# Fitting a nanobody to the mixed surface of HxsD

A binder meeting greasy and charged side chains in the same patch has two chemical jobs: to cover nonpolar surface closely, and to compensate polar groups for any water it displaces. The site considered here, on the Rhizobium His-Xaa-Ser system protein HxsD, posed both. Its helices, strands and loops set leucines and aromatic rings beside arginines and acidic residues.

Target sequence, possibly a single domain of the protein: MNKTTETEIRFDHSFLIQSLVMPLAAGTYRLTVDEERIEELSFAAYRILAAHLEIPSIETPSLKRQHLQVTRAEIDAALLKDQQAARSPAGEDHPSRERSSS

Starting nanobody: QVQLVESGGGLVQAGGSLRLSCAASGYTDGILDMGWFRQAPGKEREGVAAMGILIGIALYADSVKGRFTISRDKGKNTVYLQMDSLKPEDTATYYCAALYVDRDGEEQEQWGQGTQVTVSS

Structure prediction before any mutation:
């Protein structure tokens, strides 16, 4: 049987997923993680897990919801940036040390 | 750097329960995952359970599903492994581990010292 786990994740600020052109609003989002592809539990396997982010946020009423395919790495990066924004309320020009240097 | 301190191991009869704890300290803001791995004598280390600290998803090895539960203390950087219905084959040294992003933006793994779990028949 396929294994799918659902959770809710919270963004306190608007955030951007690499597959989108426009930021998503702050709020609580439903995230579904597909465990089917894990043969051996390891941190490496955990990072590449496929996931689906349901949009819009749970707080936003909508008759139609979309599921964006993302990776654990993308979601983790967005959540970590969201956490760092709470600690640095200054402007949007954060150091681009990760992917922007390539 | 992250430091990990494990506790809760011991000797227990088959069918019994133990609860392991792992407390993270130091630079904990970048922790992405925490989990438990185990190694029995003469065997390779294997993953047991892991939890995404930011997303709250838990994953388990097939050999422990339904018997072990990973959880975390809200507001603390502590994860627990509740081990129920223990079997002699669960005997191993159990290691807590964390995957985190350091201050330089690089992913790092940190491991605890290990705690012995022995399940007698």
């Amino acid at each position: 049987m396929n294994k799918t786990t659902e959770t809710e994740i919270r963004f306190d600020h608007s955030f951007l997923i690499q597959s989108l052109v426009m930021p998503l609003a702050a709020g609580t989002y439903r995230l579904t993680v597909d465990e089917e592809r894990i043969e051996e539990l390891s941190f490496a396997a955990y990072r590449i897990l496929a996931a689906h982010l349901e949009i819009p946020s749970i707080e936003t009423p909508s008759l139609k919801r979309q599921h964006l395919q993302v990776t654990r790495a993308e979601i983790d990066a967005a959540l970590l940036k969201d956490q760092q924004a709470a600690r640095s309320p200054a402007g949007e020009d954060h150091p681009s040390r990760e992917r922007s240097s390539s | 750097q992250v430091q990990l301190v494990e506790s809760g191991g011991g000797l227990v009869q088959a069918g019994g329960s133990l609860r392991l704890s792992c407390a993270a300290s130091g630079y904990t803001d970048g922790i992405l995952d925490m989990g438990w791995f185990r190694q029995a004598p003469g065997k390779e280390r294997e993953g047991v359970a892991a939890m995404g600290i930011l997303i709250g998803i838990a994953l388990y090895a097939d050999s422990v599903k339904g018997r072990f539960t990973i959880s975390r203390d809200k507001g603390k950087n502590t994860v627990y492994l509740q081990m129920d219905s223990l079997k002699p084959e669960d005997t191993a040294t159990y290691y807590c581990a964390a995957l985190y992003v350091d201050r330089d933006g690089e992913e790092q793994e940190q491991w605890g010292q290990g705690t012995q779990v022995t399940v007698s028949s």

All structures and binding effects described here came from computation, not measurement. Residues are numbered sequentially along each chain, without an antibody numbering scheme.

The starting nanobody reached the target through its three binding loops, CDR1, CDR2 and CDR3, and through framework residue F37. A script chose the edits, and each design was built on and compared with the baseline, meaning the best design up to that point.

## 1. G30K and A58G

The edits were G30K in CDR1 and A58G in CDR2, and the predicted hold on the target was neither tighter nor looser. Binder G30 had grazed target L80, and lysine only brushed L80 and Q84. Position 58 went from no consistent contact to a faint one with target E35 and Y46. Neither residue engaged the surface firmly, and neither edit was kept.

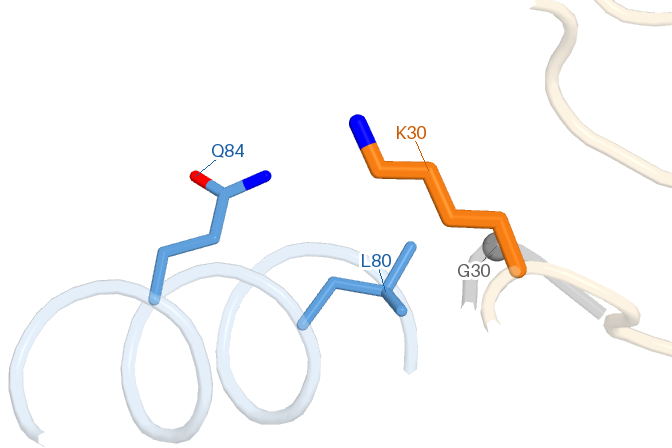
G30K is shown near target L80 and Q84, with the old side chain gray, the new one orange and target residues blue. In every panel, a dashed line is a polar contact in that particular model; the text counts only contacts that most of the models share.

## 2. L59I

For the L59I variant, predicted affinity held steady. In CDR2, leucine had rested against target E35, L41, Y46 and L49. Isoleucine, the same size but branched closer to the backbone, lost E35 and kept the rest. Preserving the hydrophobic contacts was apparently enough. The baseline stayed as it was.

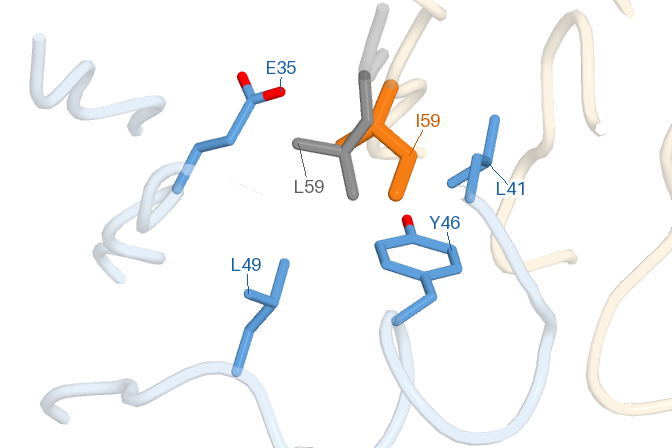
L59I is shown with target E35, L41, Y46 and L49.

## 3. G30S

The CDR1 edit G30S was affinity-neutral in the prediction. Serine, like glycine, only skimmed target L80, and its hydroxyl found no partner. Together with the earlier lysine, this suggested a tolerant position at the rim of the interface. The edit was dropped.

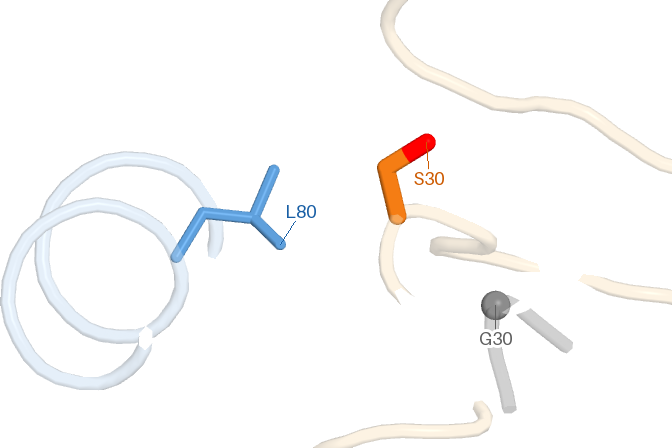
G30S is shown beside target L80.

## 4. G52K

As a result of G52K, predicted affinity decreased. The backbone of this CDR2 glycine had hydrogen-bonded to target Y46. With lysine the complex could not be modelled reliably, so there were no new contacts to interpret. Placing a positive charge near target R72 may have been costly, but that remains conjecture. The baseline kept glycine.

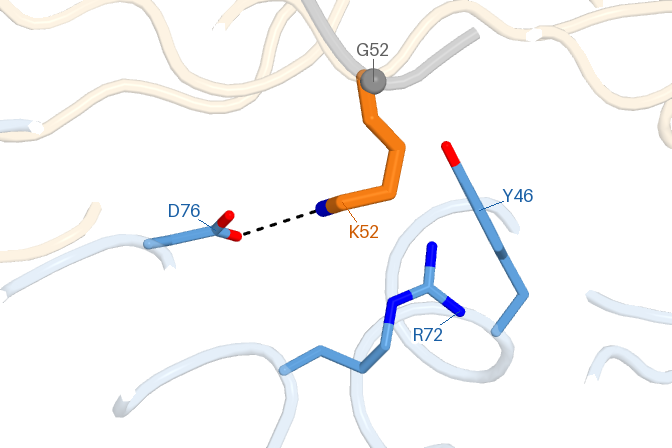
G52K is shown with target Y46, R72 and D76.

## 5. G52W

With G52W, the modelled hold on the target became tighter. Tryptophan retained the backbone hydrogen bond to target Y46, lay against L31, V33, Y46, R72, I75 and D76, and added a hydrogen bond to D76.

Its indole ring offers a broad nonpolar face and an NH donor, which plausibly suited a hydrophobic patch bordered by an aspartate. The close approach between binder D33 and target D76, both negative, also disappeared, although binder V101 lost touch with target L80. This design became the baseline.

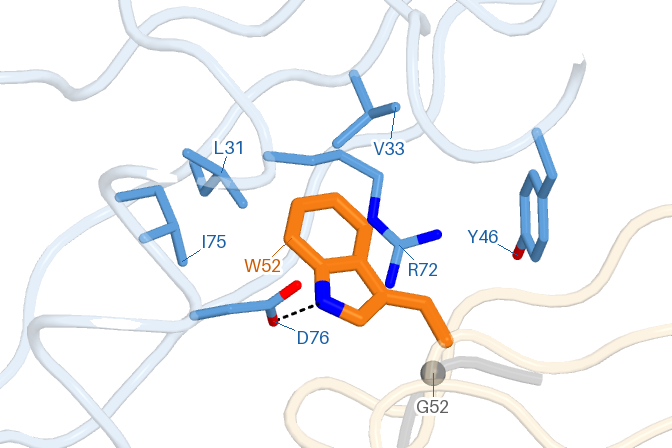
G52W is shown among target L31, V33, Y46, R72, I75 and D76.

## 6. I57G

For the I57G variant, predicted affinity declined. This CDR2 isoleucine had covered target strand residues T5, T7 and V33, while its backbone hydrogen-bonded to Y46. Glycine made no lasting contact. Removing the side chain probably uncovered the strand surface, and may also have made the loop more flexible. Isoleucine stayed.

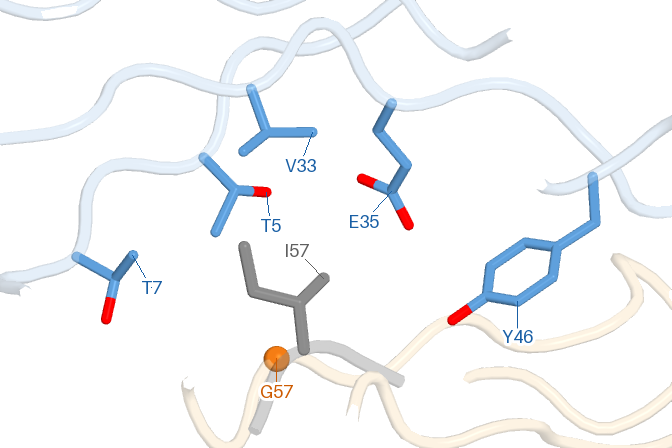
I57G is shown with target T5, T7, V33, E35 and Y46.

## 7. L32Q and W52A

Together, L32Q in CDR1 and W52A in CDR2 were predicted to be strongly affinity-reducing. Glutamine traded leucine's contact with target D76 for a backbone hydrogen bond to R72. Alanine barely reached target Y46 and R72, giving up tryptophan's broad contact and hydrogen bonds. Losing the indole was a likely contributor, but the pairing left each edit's share unknown. Both were discarded.

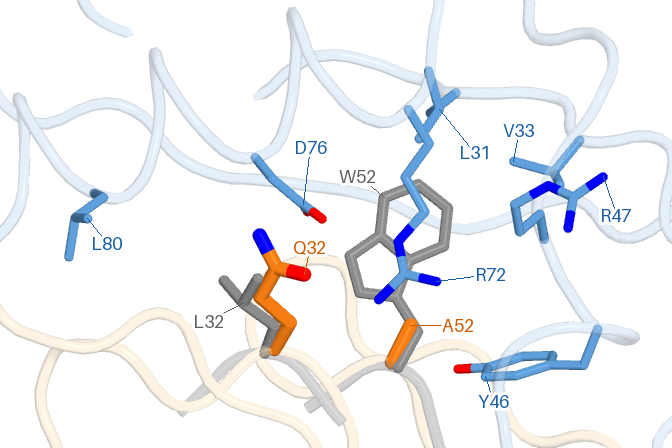
W52A and L32Q are shown with target L31, V33, Y46, R47, R72, D76 and L80.

## 8. L59M

After L59M, computed affinity held. In this baseline, binder L59 touched target I38, L41 and Y46, and methionine exchanged L41 for L49. Like isoleucine, the flexible methionine seemed to offer an equivalent way of covering this hydrophobic patch. It was not carried forward.

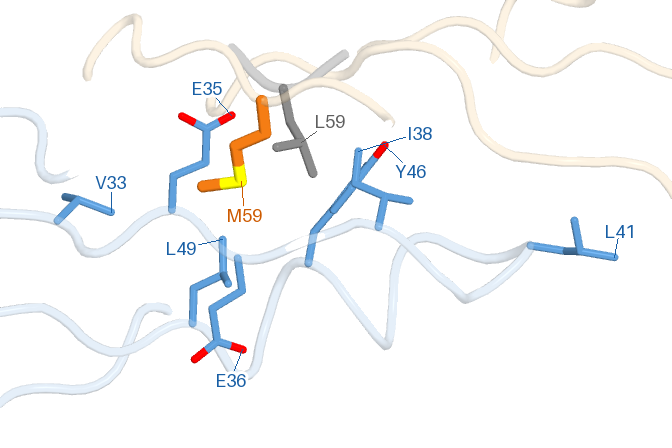
L59M is shown with target residues including I38, L41, Y46 and L49.

## 9. I57M

The edit I57M left the predicted grip about the same. Methionine still covered target T5 and V33, though it lost T7 and the backbone hydrogen bond to Y46. Set beside the glycine result, this suggested that nonpolar bulk at binder position 57 mattered more than exact shape or that particular bond. The baseline was unchanged.

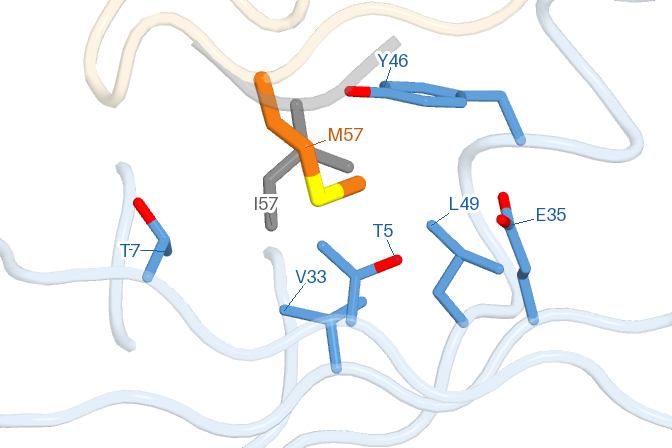
I57M is shown with target residues including T5, T7, V33 and Y46.

## 10. W52F and A58P

For the variant combining W52F and A58P, predicted affinity declined sharply. Phenylalanine met target Y46, L49 and R72, but lost L31, V33, I75, D76 and tryptophan's hydrogen bonds. Proline only grazed target E35, where alanine had grazed E35 and Y46. The smaller ring has no donor, and proline may have strained CDR2, so either edit could have contributed. Neither was kept.

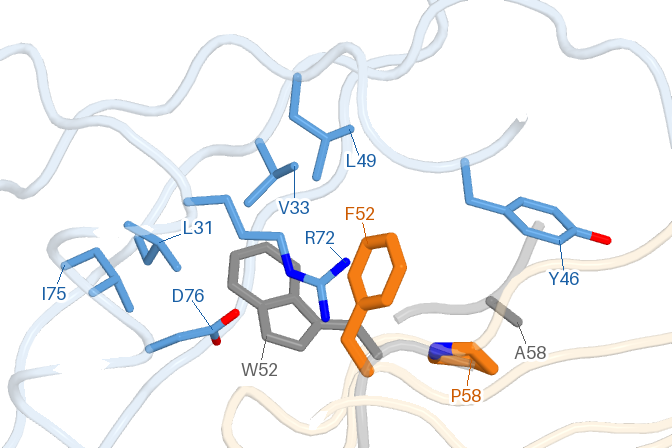
W52F and A58P are shown with target L31, V33, Y46, L49, R72, I75 and D76.

## 11. E107Y

In CDR3, E107Y was computed to be affinity-neutral. Glutamate had formed a salt bridge with target R47, whereas tyrosine lay against that arginine and hydrogen-bonded to it. Arginine can partner either an acid or an aromatic ring, and here the two seemed roughly interchangeable. Glutamate remained in the baseline.

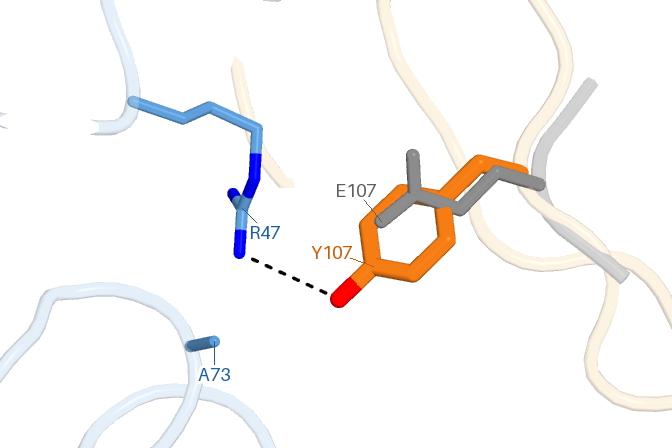
E107Y is shown with target R47 and A73.

## 12. A50L

As a result of A50L, predicted affinity increased. This CDR2 alanine had reached only target Y46, while leucine extended to L41, S42 and F43 as well. The larger side chain probably filled spare room beside the target's aromatic rings, burying more nonpolar surface. Binder L32 also gained a backbone hydrogen bond to target R72. This design became the baseline, carrying both L50 and W52.

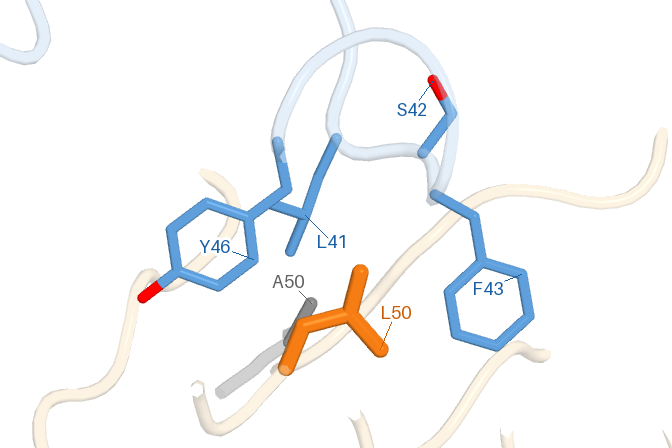
A50L is shown with target L41, S42, F43 and Y46.

## 13. L54T

The CDR2 edit L54T loosened the modelled hold on the target. Leucine had lain along a target helix, against D76, L79 and L80. Threonine hydrogen-bonded to D76 but no longer covered the leucines, and binder L32 lost its backbone bond to target R72. A new hydrogen bond must compete with water, and this one apparently did not repay the lost contacts. The edit was set aside.

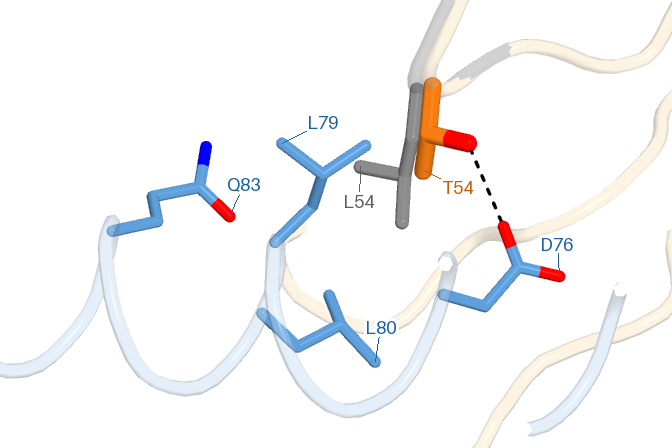
L54T is shown with target D76, L79, L80 and Q83.

## 14. L54H

For the L54H variant, predicted affinity declined. Histidine still reached target L79 and L80 but lost D76. Touching the leucines was evidently not sufficient, perhaps because a flat, polar ring complements them less well than an aliphatic chain. Both substitutions at binder position 54 thus pointed to a preference for nonpolar coverage along this helix, and leucine stayed.

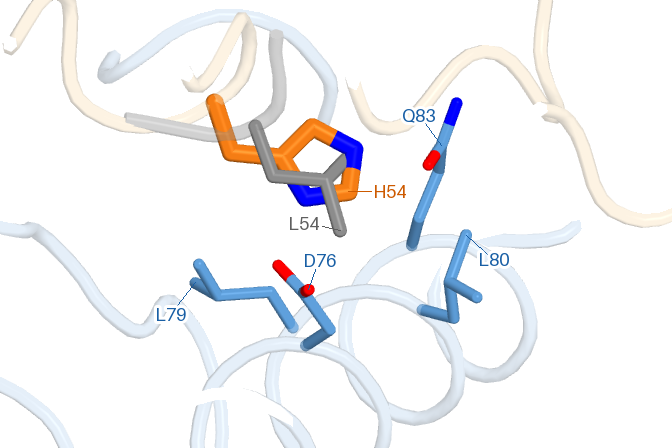
L54H is shown with target D76, L79, L80 and Q83.

## 15. D33I and I55V

Combined, D33I in CDR1 and I55V in CDR2 were affinity-neutral in the prediction. Isoleucine gave up aspartate's salt bridge with target R72, kept F43 and added Y46. Valine retained target I9 and picked up L31. Meanwhile, binder E107 switched its salt bridge from target R47 to R72, amid other rearrangements. Gains and losses may have cancelled, so neither edit could be called neutral on its own. Neither was adopted.

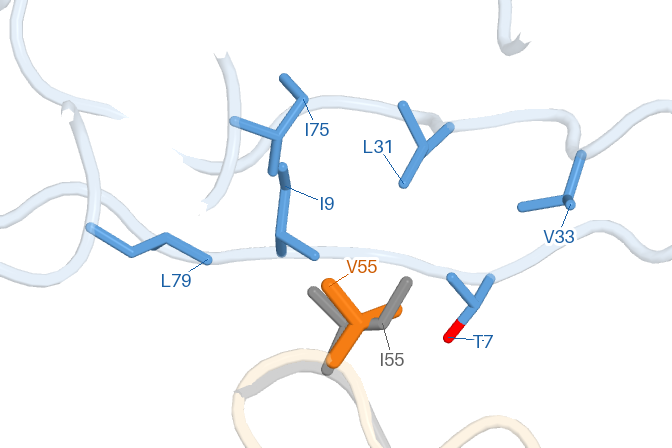
I55V is shown with target T7, I9, L31, V33, I75 and L79.

## 16. W52G

With W52G, predicted affinity decreased. Glycine made only a backbone hydrogen bond to target Y46, surrendering tryptophan's contacts with V33, R72, I75 and D76, including the hydrogen bond to D76. The like-charge approach between binder D33 and target D76 returned. This single reversal showed that tryptophan still mattered in the model with binder L50 present, and the baseline kept it.

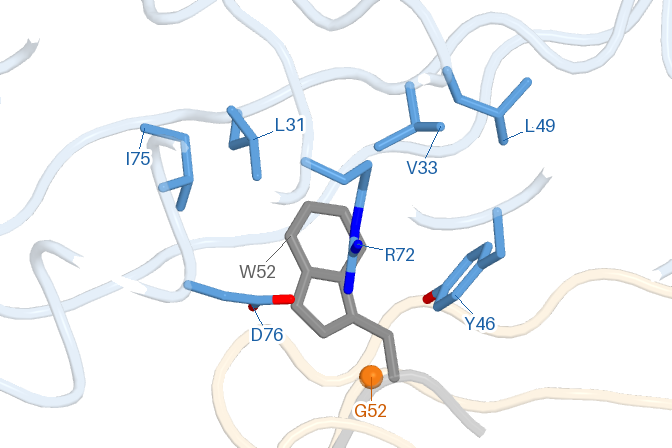
W52G is shown with target L31, V33, Y46, L49, R72, I75 and D76.

## 17. L32I and W52F

The edits L32I and W52F together gave a looser predicted hold. Isoleucine kept target D76 and added L80, but lost the backbone hydrogen bond to R72. Phenylalanine retained only target Y46 and R72, again missing V33, I75 and D76. Both phenylalanine designs fitted the idea that binder position 52 needed more than aromaticity, though each included a second edit. The baseline stood.

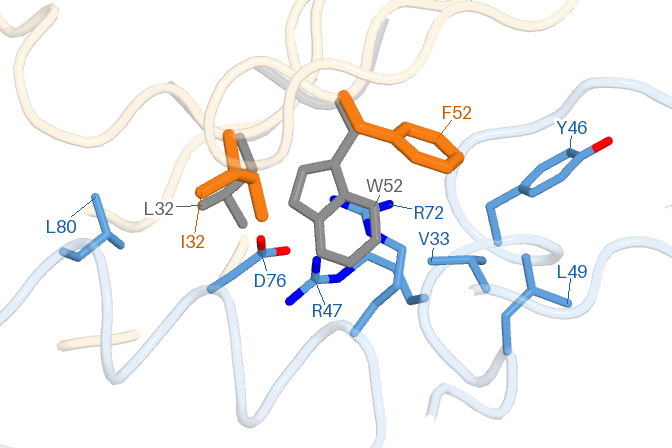
W52F and L32I are shown with target V33, Y46, R47, L49, R72, D76 and L80.

## 18. D29Y and L59F

For the variant combining D29Y in CDR1 and L59F in CDR2, predicted affinity improved greatly. Aspartate had only skimmed target L80 and Q83, whereas tyrosine settled against L80 and Q84. Phenylalanine kept leucine's contacts with target E35 and Y46, lost L41, and added V33 and L49. Some neighbouring contacts lapsed, including that of binder W52 with target Y46.

The rings may have covered surface more fully than the residues they replaced. For position 59, that would fit the lack of gain from isoleucine and methionine, but neither edit was tested alone. Both were carried forward.

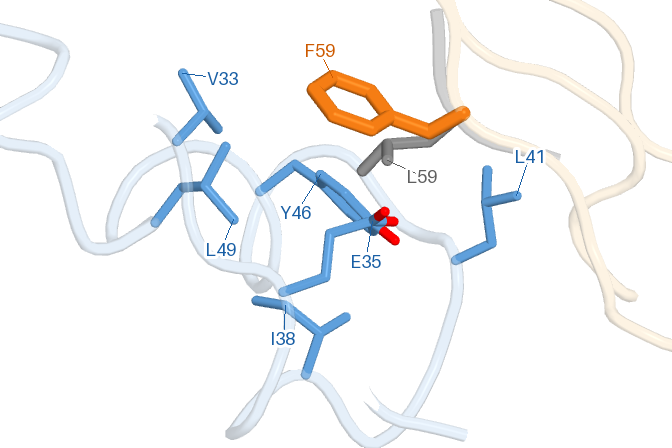
L59F is shown with target V33, E35, I38, L41, Y46 and L49.

## The resulting design

The best design overall carried D29Y, A50L, G52W and L59F. Its predicted binding was far better than that of the starting nanobody, and its interface was modelled with confidence.

Final sequence: QVQLVESGGGLVQAGGSLRLSCAASGYTYGILDMGWFRQAPGKEREGVALMWILIGIAFYADSVKGRFTISRDKGKNTVYLQMDSLKPEDTATYYCAALYVDRDGEEQEQWGQGTQVTVSS

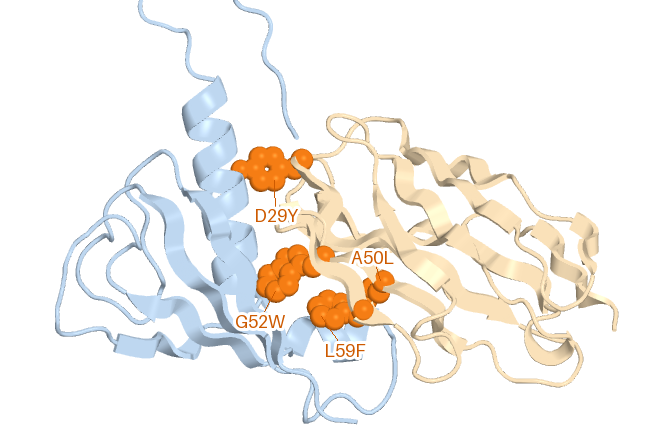
The whole final complex is shown with the target pale blue, the binder pale orange and side chains that differ from the start as orange spheres.

## What this target wants from a binder

The predictions favored an interface built around large, mostly nonpolar CDR2 side chains. The best-supported choice was tryptophan at binder position 52, against target L31, R72 and I75 and hydrogen-bonded to D76. Leucine at binder position 50 suited target L41, F43 and Y46, and leucine at 54 suited the helix bearing D76, L79 and L80. Position 57 accepted isoleucine or methionine over the strands around target V33. Binder Y29 and F59 were favored as a pair, the former at target L80 and Q84 and the latter at V33, E35, Y46 and L49.

Around this core, binder F37, A97, L99 and E109 surrounded target F43, though none was varied. Binder D33 and E107 paired with target R72 and R47, but each could be replaced without a net predicted loss, in D33's case alongside another edit. Position 30 offered no gain with the residues tried.

The predictions argued against glycine or lysine at binder position 52 and, less cleanly, against alanine or phenylalanine there. They also disfavored threonine or histidine at 54 and glycine at 57. Overall, they favored filling the target's hydrophobic patches and adding hydrogen bonds only where that coverage was preserved.